Designing a nanobody against an XRE family transcriptional regulator

How can one binder suit a surface that mixes positive charges, aromatic rings and a small polar loop? This site on an XRE family transcriptional regulator from Enterobacterales poses that problem. All structures and binding effects here are computed, and only experiments could confirm them.

Target: MEPFNFKQFWLGMSKDERDAFAEEAGTTAHYIMTHTQRKTRMPKKRFIDQLFKACKKRKPNLTKQELVLFFY

Starting nanobody: QVQLVETGGGLVQAGGSLRLSCAASGSTSSLDFVGWFRQAPGKEREFVATIFLRDGGTYYADSVKGRFTISRDNGKNMVYLQMHSLKPEDTAIYYCAADDGGGPLNPGLIDYWGQGTQVTVSS

This is the structural model for those sequences.
Amino acid sequence: MEPFNFKQFWLGMSKDERDAFAEEAGTTAHYIMTHTQRKTRMPKKRFIDQLFKACKKRKPNLTKQELVLFFY
Amino acid sequence: QVQLVETGGGLVQAGGSLRLSCAASGSTSSLDFVGWFRQAPGKEREFVATIFLRDGGTYYADSVKGRFTISRDNGKNMVYLQMHSLKPEDTAIYYCAADDGGGPLNPGLIDYWGQGTQVTVSS
Repeated sequence: MEPFNFKQFWLGMSKDERDAFAEEAGTTAHYIMTHTQRKTRMPKKRFIDQLFKACKKRKPNLTKQELVLFFY
Repeated sequence: QVQLVETGGGLVQAGGSLRLSCAASGSTSSLDFVGWFRQAPGKEREFVATIFLRDGGTYYADSVKGRFTISRDNGKNMVYLQMHSLKPEDTAIYYCAADDGGGPLNPGLIDYWGQGTQVTVSS
């Protein structure tokens, strides 16, 4: 099973889309740009849950396991 | 374990200024951010501002942009919220908040909180 390419997904969005995505996940575009898409650390479960909810709105067929695999 | 203590709250007239301080102690080296939330009577806690400790990046709620400035000292143990052009709508208990996660805008993602300091803005 291939991981979801969150980095490509994130970097492919416009500035306005990234800002909206980040706020839906409870964070800032700055944090995602500098840490989350670069995999500088494993996110906490609660944060992964919020990231997944925001991803799912844009990629309805995405599973949480596919998102988690990006960070693993 | 992180302890956060707010100071600097008080009564101020509309248009006035106030500076809040947050002292962080304990295991602070792992924190990603320190920020401020506020809660008016009968409302939920709402995000005000945050500063990211590794690079000094800041982020503000739209309702306070241009009026409030978040900053930190060189030692990273003190975070300040400088408030200008205060309005009666800014009246609330202000809470310092910190976490080592990635969710500075959502109180449900934040583990460390101060006890709060009251800010009252009279007209």

Numbering is sequential along each chain. Every change is in the nanobody, and each variant is compared with the template, the best design so far.

Problem: In CDR2, Phe52 rests against target Thr28, His30 and Tyr31, while Arg54 lies near target Arg41. What do F52L and R54I do?

Solution: Predicted affinity rises, and both changes enter the template. Leu52 keeps target His30 and Tyr31, and Ile54 meets target His35. Relief of charge repulsion probably helps, although the changes are not tested separately.

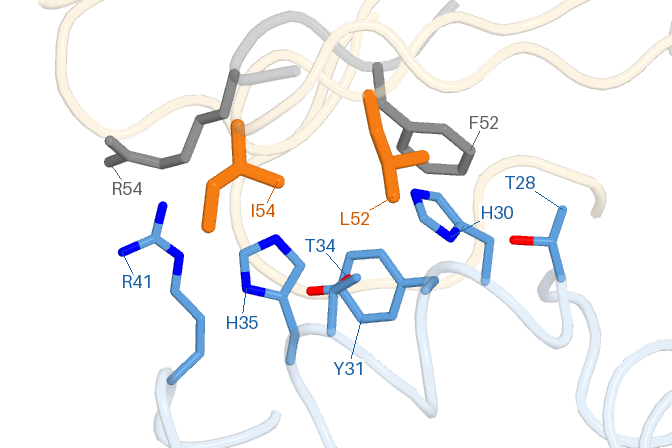
F52L and R54I beside target His30, Tyr31, His35 and Arg41, with old side chains gray, new ones orange and target residues blue. Here and below, any dashes link polar atoms that lie close in one sampled model; only those that persist from model to model count as bonds in the text.

Problem: Leu52 touches target His30 and Tyr31, and Asn106 in CDR3 grazes target Gly26. What follows from L52F and N106V?

Solution: Predicted affinity falls, so the template stays. Phe52 regains target Thr28 and Val106 meets Gly26, but binder Asp55 stops leaning on target His30. The larger ring may disturb its neighbor.

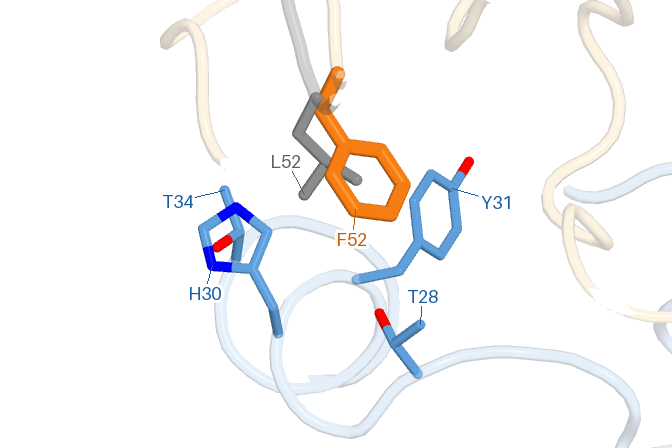
L52F near target Thr28, His30 and Tyr31.

Problem: In CDR3, Gly101 brushes target Tyr31 and Lys44, and the Gly108 backbone hydrogen-bonds to target Arg46. How do G101S and G108P fare?

Solution: Predicted affinity falls sharply, and no reliable complex emerges. Glycine permits backbone shapes that other residues, especially proline, resist, so the loop may lose its fit.

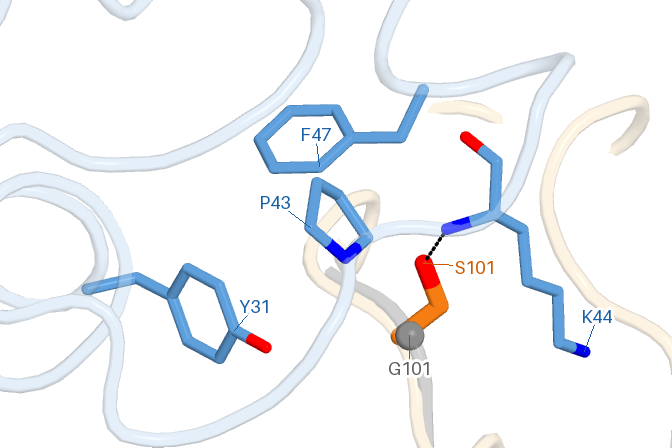
G101S beside target Tyr31 and Lys44.

Problem: Ile54 contacts target His35, and the backbone of CDR3 Gly102 hydrogen-bonds to target Tyr31. What happens with I54M and G102S?

Solution: Predicted affinity falls. Met54 adds target Thr34, Ser102 keeps the bond, and binder Gly101 gains a backbone bond to target Lys44, while binder Asp55 loses its packing against target His30. These mixed contacts do not explain the decline.

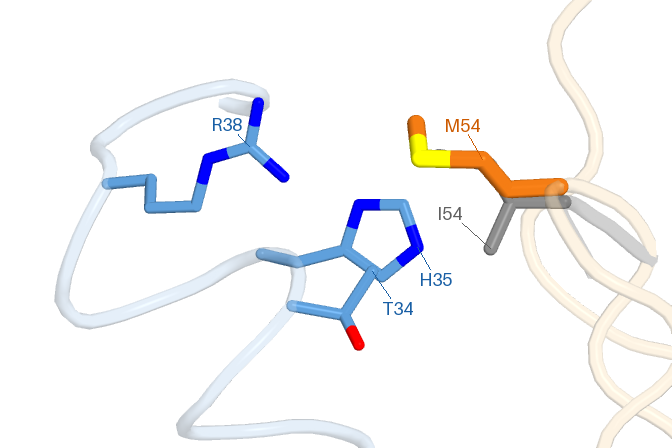
I54M near target Thr34 and His35.

Problem: Leu52 lies against target His30 and Tyr31, and CDR3 Pro104 against target Thr27. What is the effect of L52T and P104E?

Solution: Predicted affinity rises, making this variant the template. Thr52 retains only His30, but Glu104 forms a backbone bond with target Gly26, hydrogen-bonds to Thr28 and touches Tyr31. Binder Asp100 and Asn106 gain backbone bonds to target Arg41 and Gly26, respectively. This polar network plausibly outweighs the lost packing.

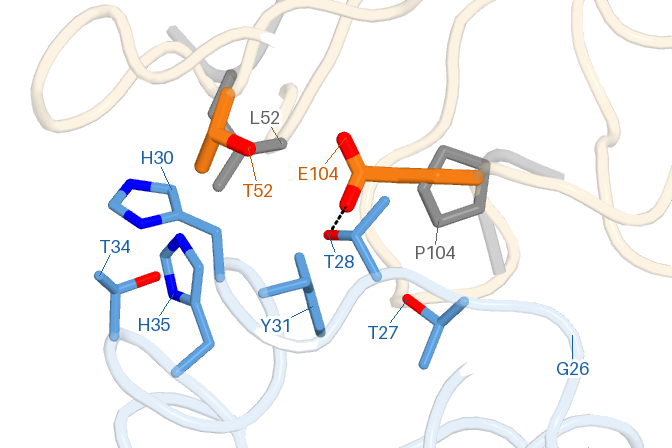
P104E and L52T with target Gly26, Thr28, His30 and Tyr31.

Problem: Asn106 shares a backbone bond with target Gly26, and CDR3 Leu109 nestles against target Arg46, Phe47 and Gln50. What do N106V and L109G bring?

Solution: Predicted affinity falls steeply, leaving the binding geometry uncertain. Losing leucine's nonpolar bulk is a likely cause, though Val106 may contribute.

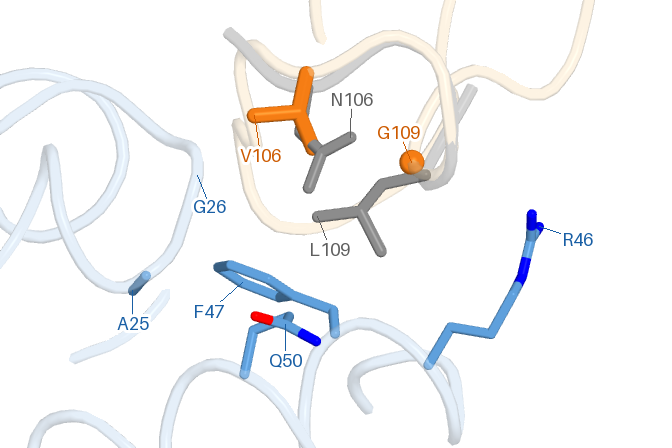
L109G and N106V laid onto the earlier design's pose, near target Gly26, Arg46, Phe47 and Gln50.

Problem: Asp32 in CDR1 forms a salt bridge with target Arg41, hydrogen-bonds to Tyr31 and touches His35. Tyr59 in CDR2 contacts target Thr28. What about D32Y with Y59R?

Solution: There is a large fall in predicted affinity, and the nanobody cannot be placed confidently. Removing an acid and adding a base probably suits this positively charged site poorly.

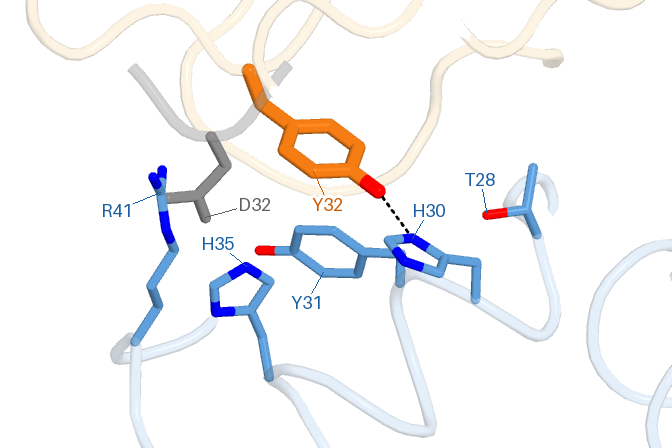
D32Y beside target Tyr31, His35 and Arg41.

Problem: The Gly102 backbone bonds to target Thr27 and Tyr31, and Glu104 engages target Gly26, Thr28 and Tyr31. How do G102F and E104F perform?

Solution: Predicted affinity falls far, with no dependable pose. The rings may crowd the loop, and phenylalanine cannot supply glutamate's side-chain hydrogen bonds.

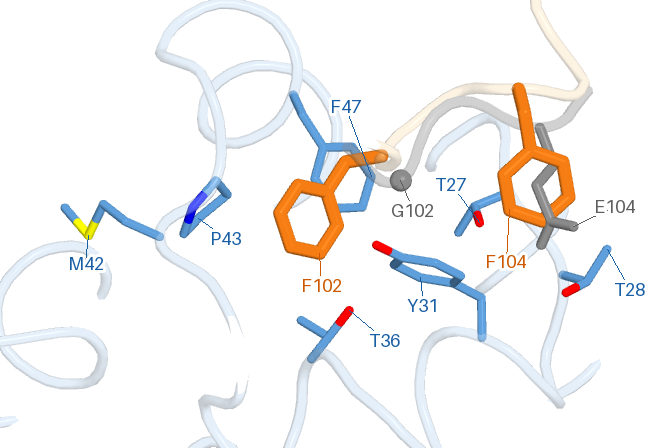
G102F and E104F near target Thr27, Thr28, Tyr31 and Phe47.

Problem: Ser30 in CDR1 makes a backbone hydrogen bond to target Arg41, and Thr52 touches target His30. What comes of S30N and T52L?

Solution: Predicted affinity rises greatly, and both changes carry forward. Leu52 spans target His30, Tyr31, Thr34 and His35, and binder Glu104 adds hydrogen bonds to target Thr27 and the Thr28 backbone. Binder Asp100 and Asn106 lose their backbone bonds, and Asn30 only skims Arg41, so leucine's broader packing seems the likelier cause, though it is not isolated.

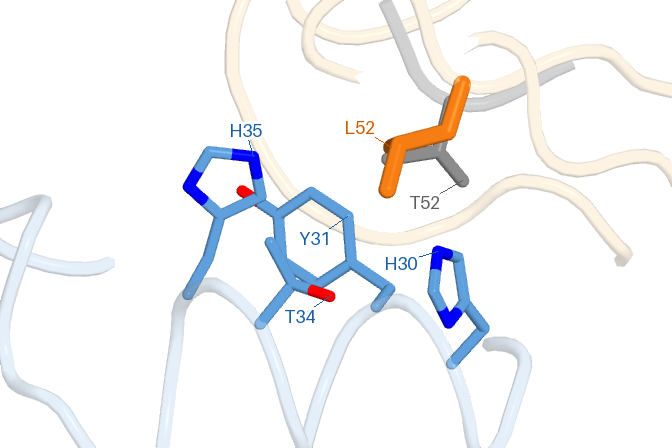
T52L with target His30, Tyr31, Thr34 and His35.

Problem: Gly101 lightly touches target Tyr31, while Leu109 sits against target Arg46, Phe47 and Gln50. Where do G101Y and L109W lead?

Solution: Predicted affinity falls heavily, and no trustworthy arrangement is found. Either aromatic side chain may need more room than is available.

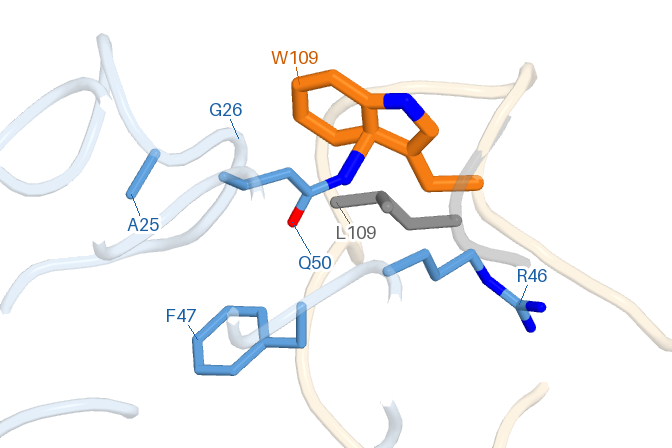
L109W beside target Arg46, Phe47 and Gln50.

Problem: CDR3 Gly103 grazes target Gly26, Thr27 and Phe47, and Asn106 rests on target Gly26. What do G103Q and N106E do?

Solution: Predicted affinity falls sharply. Gln103 meets Phe47 and Glu106 keeps Gly26, but binder Glu104 loses its bonds to target Thr27 and the Thr28 backbone, and binder Leu105 leaves target Glu23. The changes appear to displace neighboring loop residues.

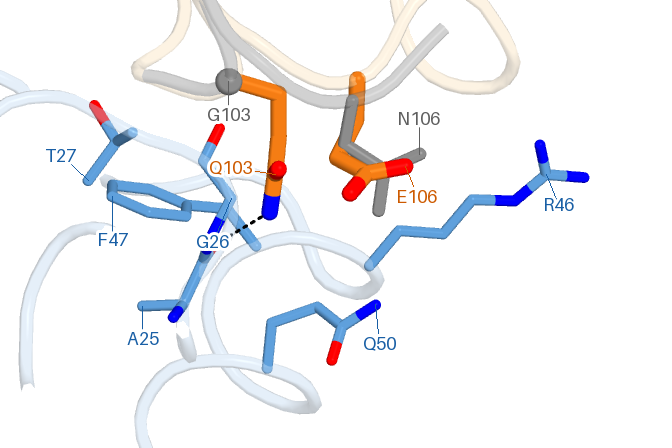
G103Q and N106E near target Gly26, Thr27 and Phe47.

Problem: Gly101 just reaches target Tyr31, and CDR3 Asp111 forms salt bridges with target Lys44 and Arg46. What results from G101L and D111Q?

Solution: The fall in predicted affinity is large, and the pose is unresolved. Glutamine lacks the charge for those bridges, and leucine may strain the loop.

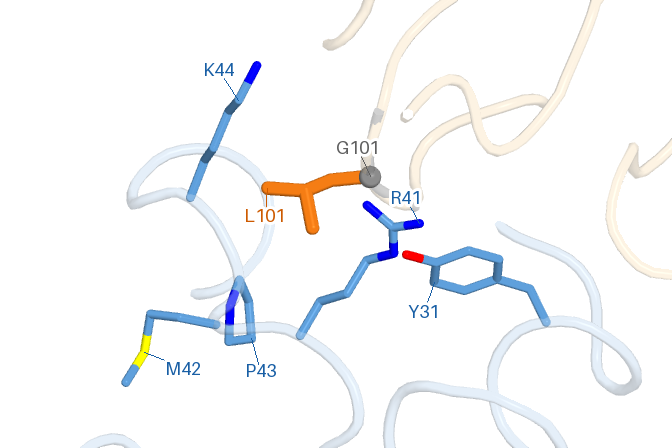
G101L beside target Tyr31, Arg41 and Lys44.

Problem: Glu104 hydrogen-bonds along target Gly26 to Thr28. Its neighbor Leu105 covers that stretch and target Glu23, with a backbone bond to Gly26. How do E104H and L105Q fare?

Solution: Predicted affinity falls steeply, without a convincing complex. Glutamate's hydrogen bonding and leucine's nonpolar cover may both be missed.

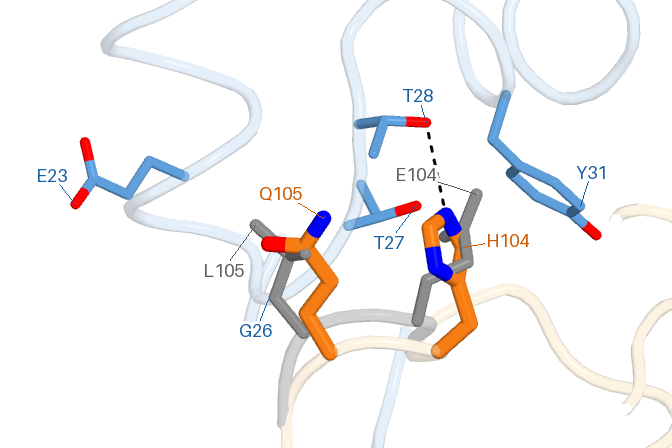
E104H and L105Q with target Glu23, Gly26, Thr27 and Thr28.

Problem: Leu52 contacts target His30, Tyr31, Thr34 and His35, and Glu104 reaches target Tyr31 while bonding to Gly26, Thr27 and Thr28. What follows from L52V and E104D?

Solution: Predicted affinity falls. Val52 touches only His30, and Asp104 keeps the threonine bonds but loses Gly26 and Tyr31. Despite some new contacts elsewhere, the shorter side chains seem to lack the necessary reach.

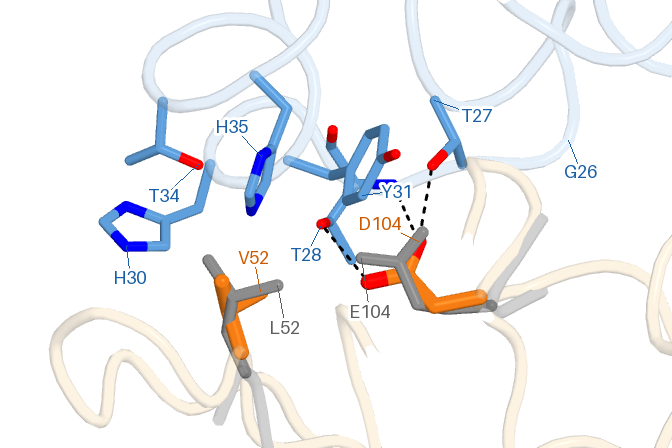
E104D and L52V near target Thr27, Thr28, His30 and Tyr31.

Problem: Leu53 in CDR2 has no lasting target contact, while Leu105 lies over target Glu23 and Gly26 to Thr28. What happens with L53G and L105R?

Solution: Predicted affinity falls greatly, even though Arg105 keeps those contacts and adds a salt bridge to Glu23. Binder Asp32 loses target His35, and binder Glu104 loses its bond to the target Thr28 backbone. Gly53, still without steady contact, might loosen CDR2, but the contacts hardly explain so large a decline.

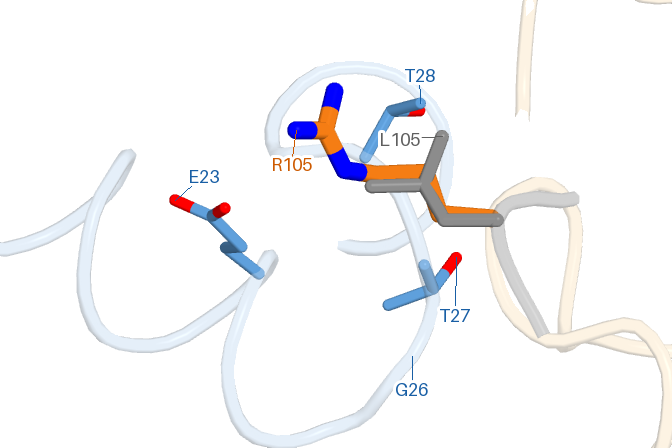
L105R beside target Glu23, Gly26, Thr27 and Thr28.

Problem: Asp32 engages target Tyr31, His35 and Arg41, and Glu104 bonds along target Gly26 to Thr28. What is the effect of D32W and E104T?

Solution: Predicted affinity falls far, and no binding mode is well supported. Tryptophan cannot replace the salt bridge to Arg41, and threonine is probably too short to stand in for glutamate.

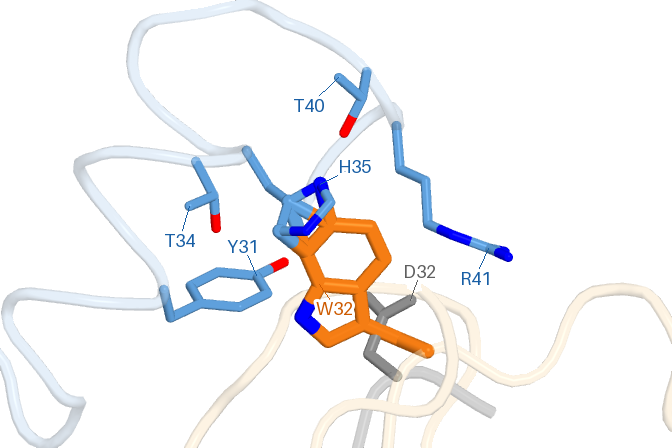
D32W near target Tyr31, His35 and Arg41.

Problem: Gly102 bonds through its backbone to target Tyr31, and Asp111 pairs with target Lys44 and Arg46. What do G102D and D111E bring?

Solution: Predicted affinity falls sharply, with no settled placement, despite the extra negative charge. Position 102 may lack room for a side chain, or the longer acid at 111 may misalign the bridges.

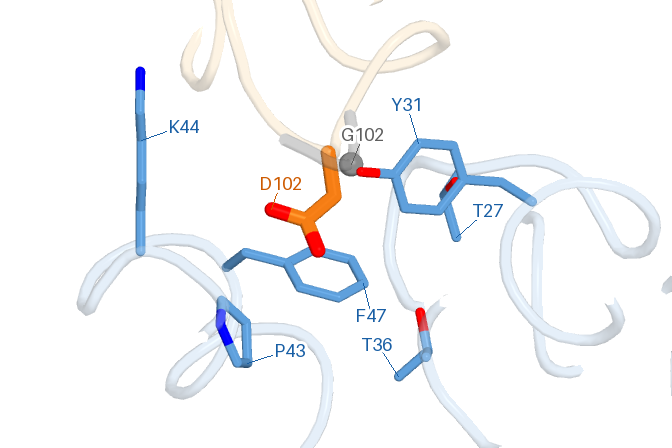
G102D beside target Thr27, Tyr31 and Lys44.

The best design carries S30N, F52L, R54I and P104E. Its predicted affinity is far above that of the starting nanobody, and its interface is modelled with confidence.

Final nanobody: QVQLVETGGGLVQAGGSLRLSCAASGSTSNLDFVGWFRQAPGKEREFVATILLIDGGTYYADSVKGRFTISRDNGKNMVYLQMHSLKPEDTAIYYCAADDGGGELNPGLIDYWGQGTQVTVSS

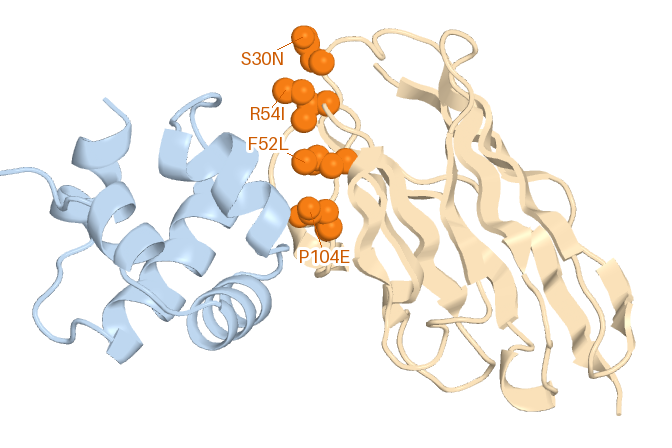
The final complex, with the target pale blue, the binder pale orange and side chains that differ from the start as orange spheres.

Because the changes come in pairs, preferences at single positions remain inferences. The predictions favor acids facing the target's bases: binder Asp32 at target Arg41, Asp99 and Asp100 at target Lys44, and Asp111 at target Lys44 and Arg46. They favor medium-sized nonpolar side chains for packing: Leu52 and Ile54 on the target's His30 to His35 patch, Leu105 across target Glu23 and the adjoining loop, and Leu109 at target Phe47. At binder position 104, glutamate offers both hydrogen bonds to the target's threonines and the length to reach its Tyr31.

The predictions also favor keeping glycine at binder positions 101, 102, 103 and 108. They argue against a positive charge near target Arg41, large rings at binder positions 32, 104 or 109, and trading an established fit for an extra charge or contact.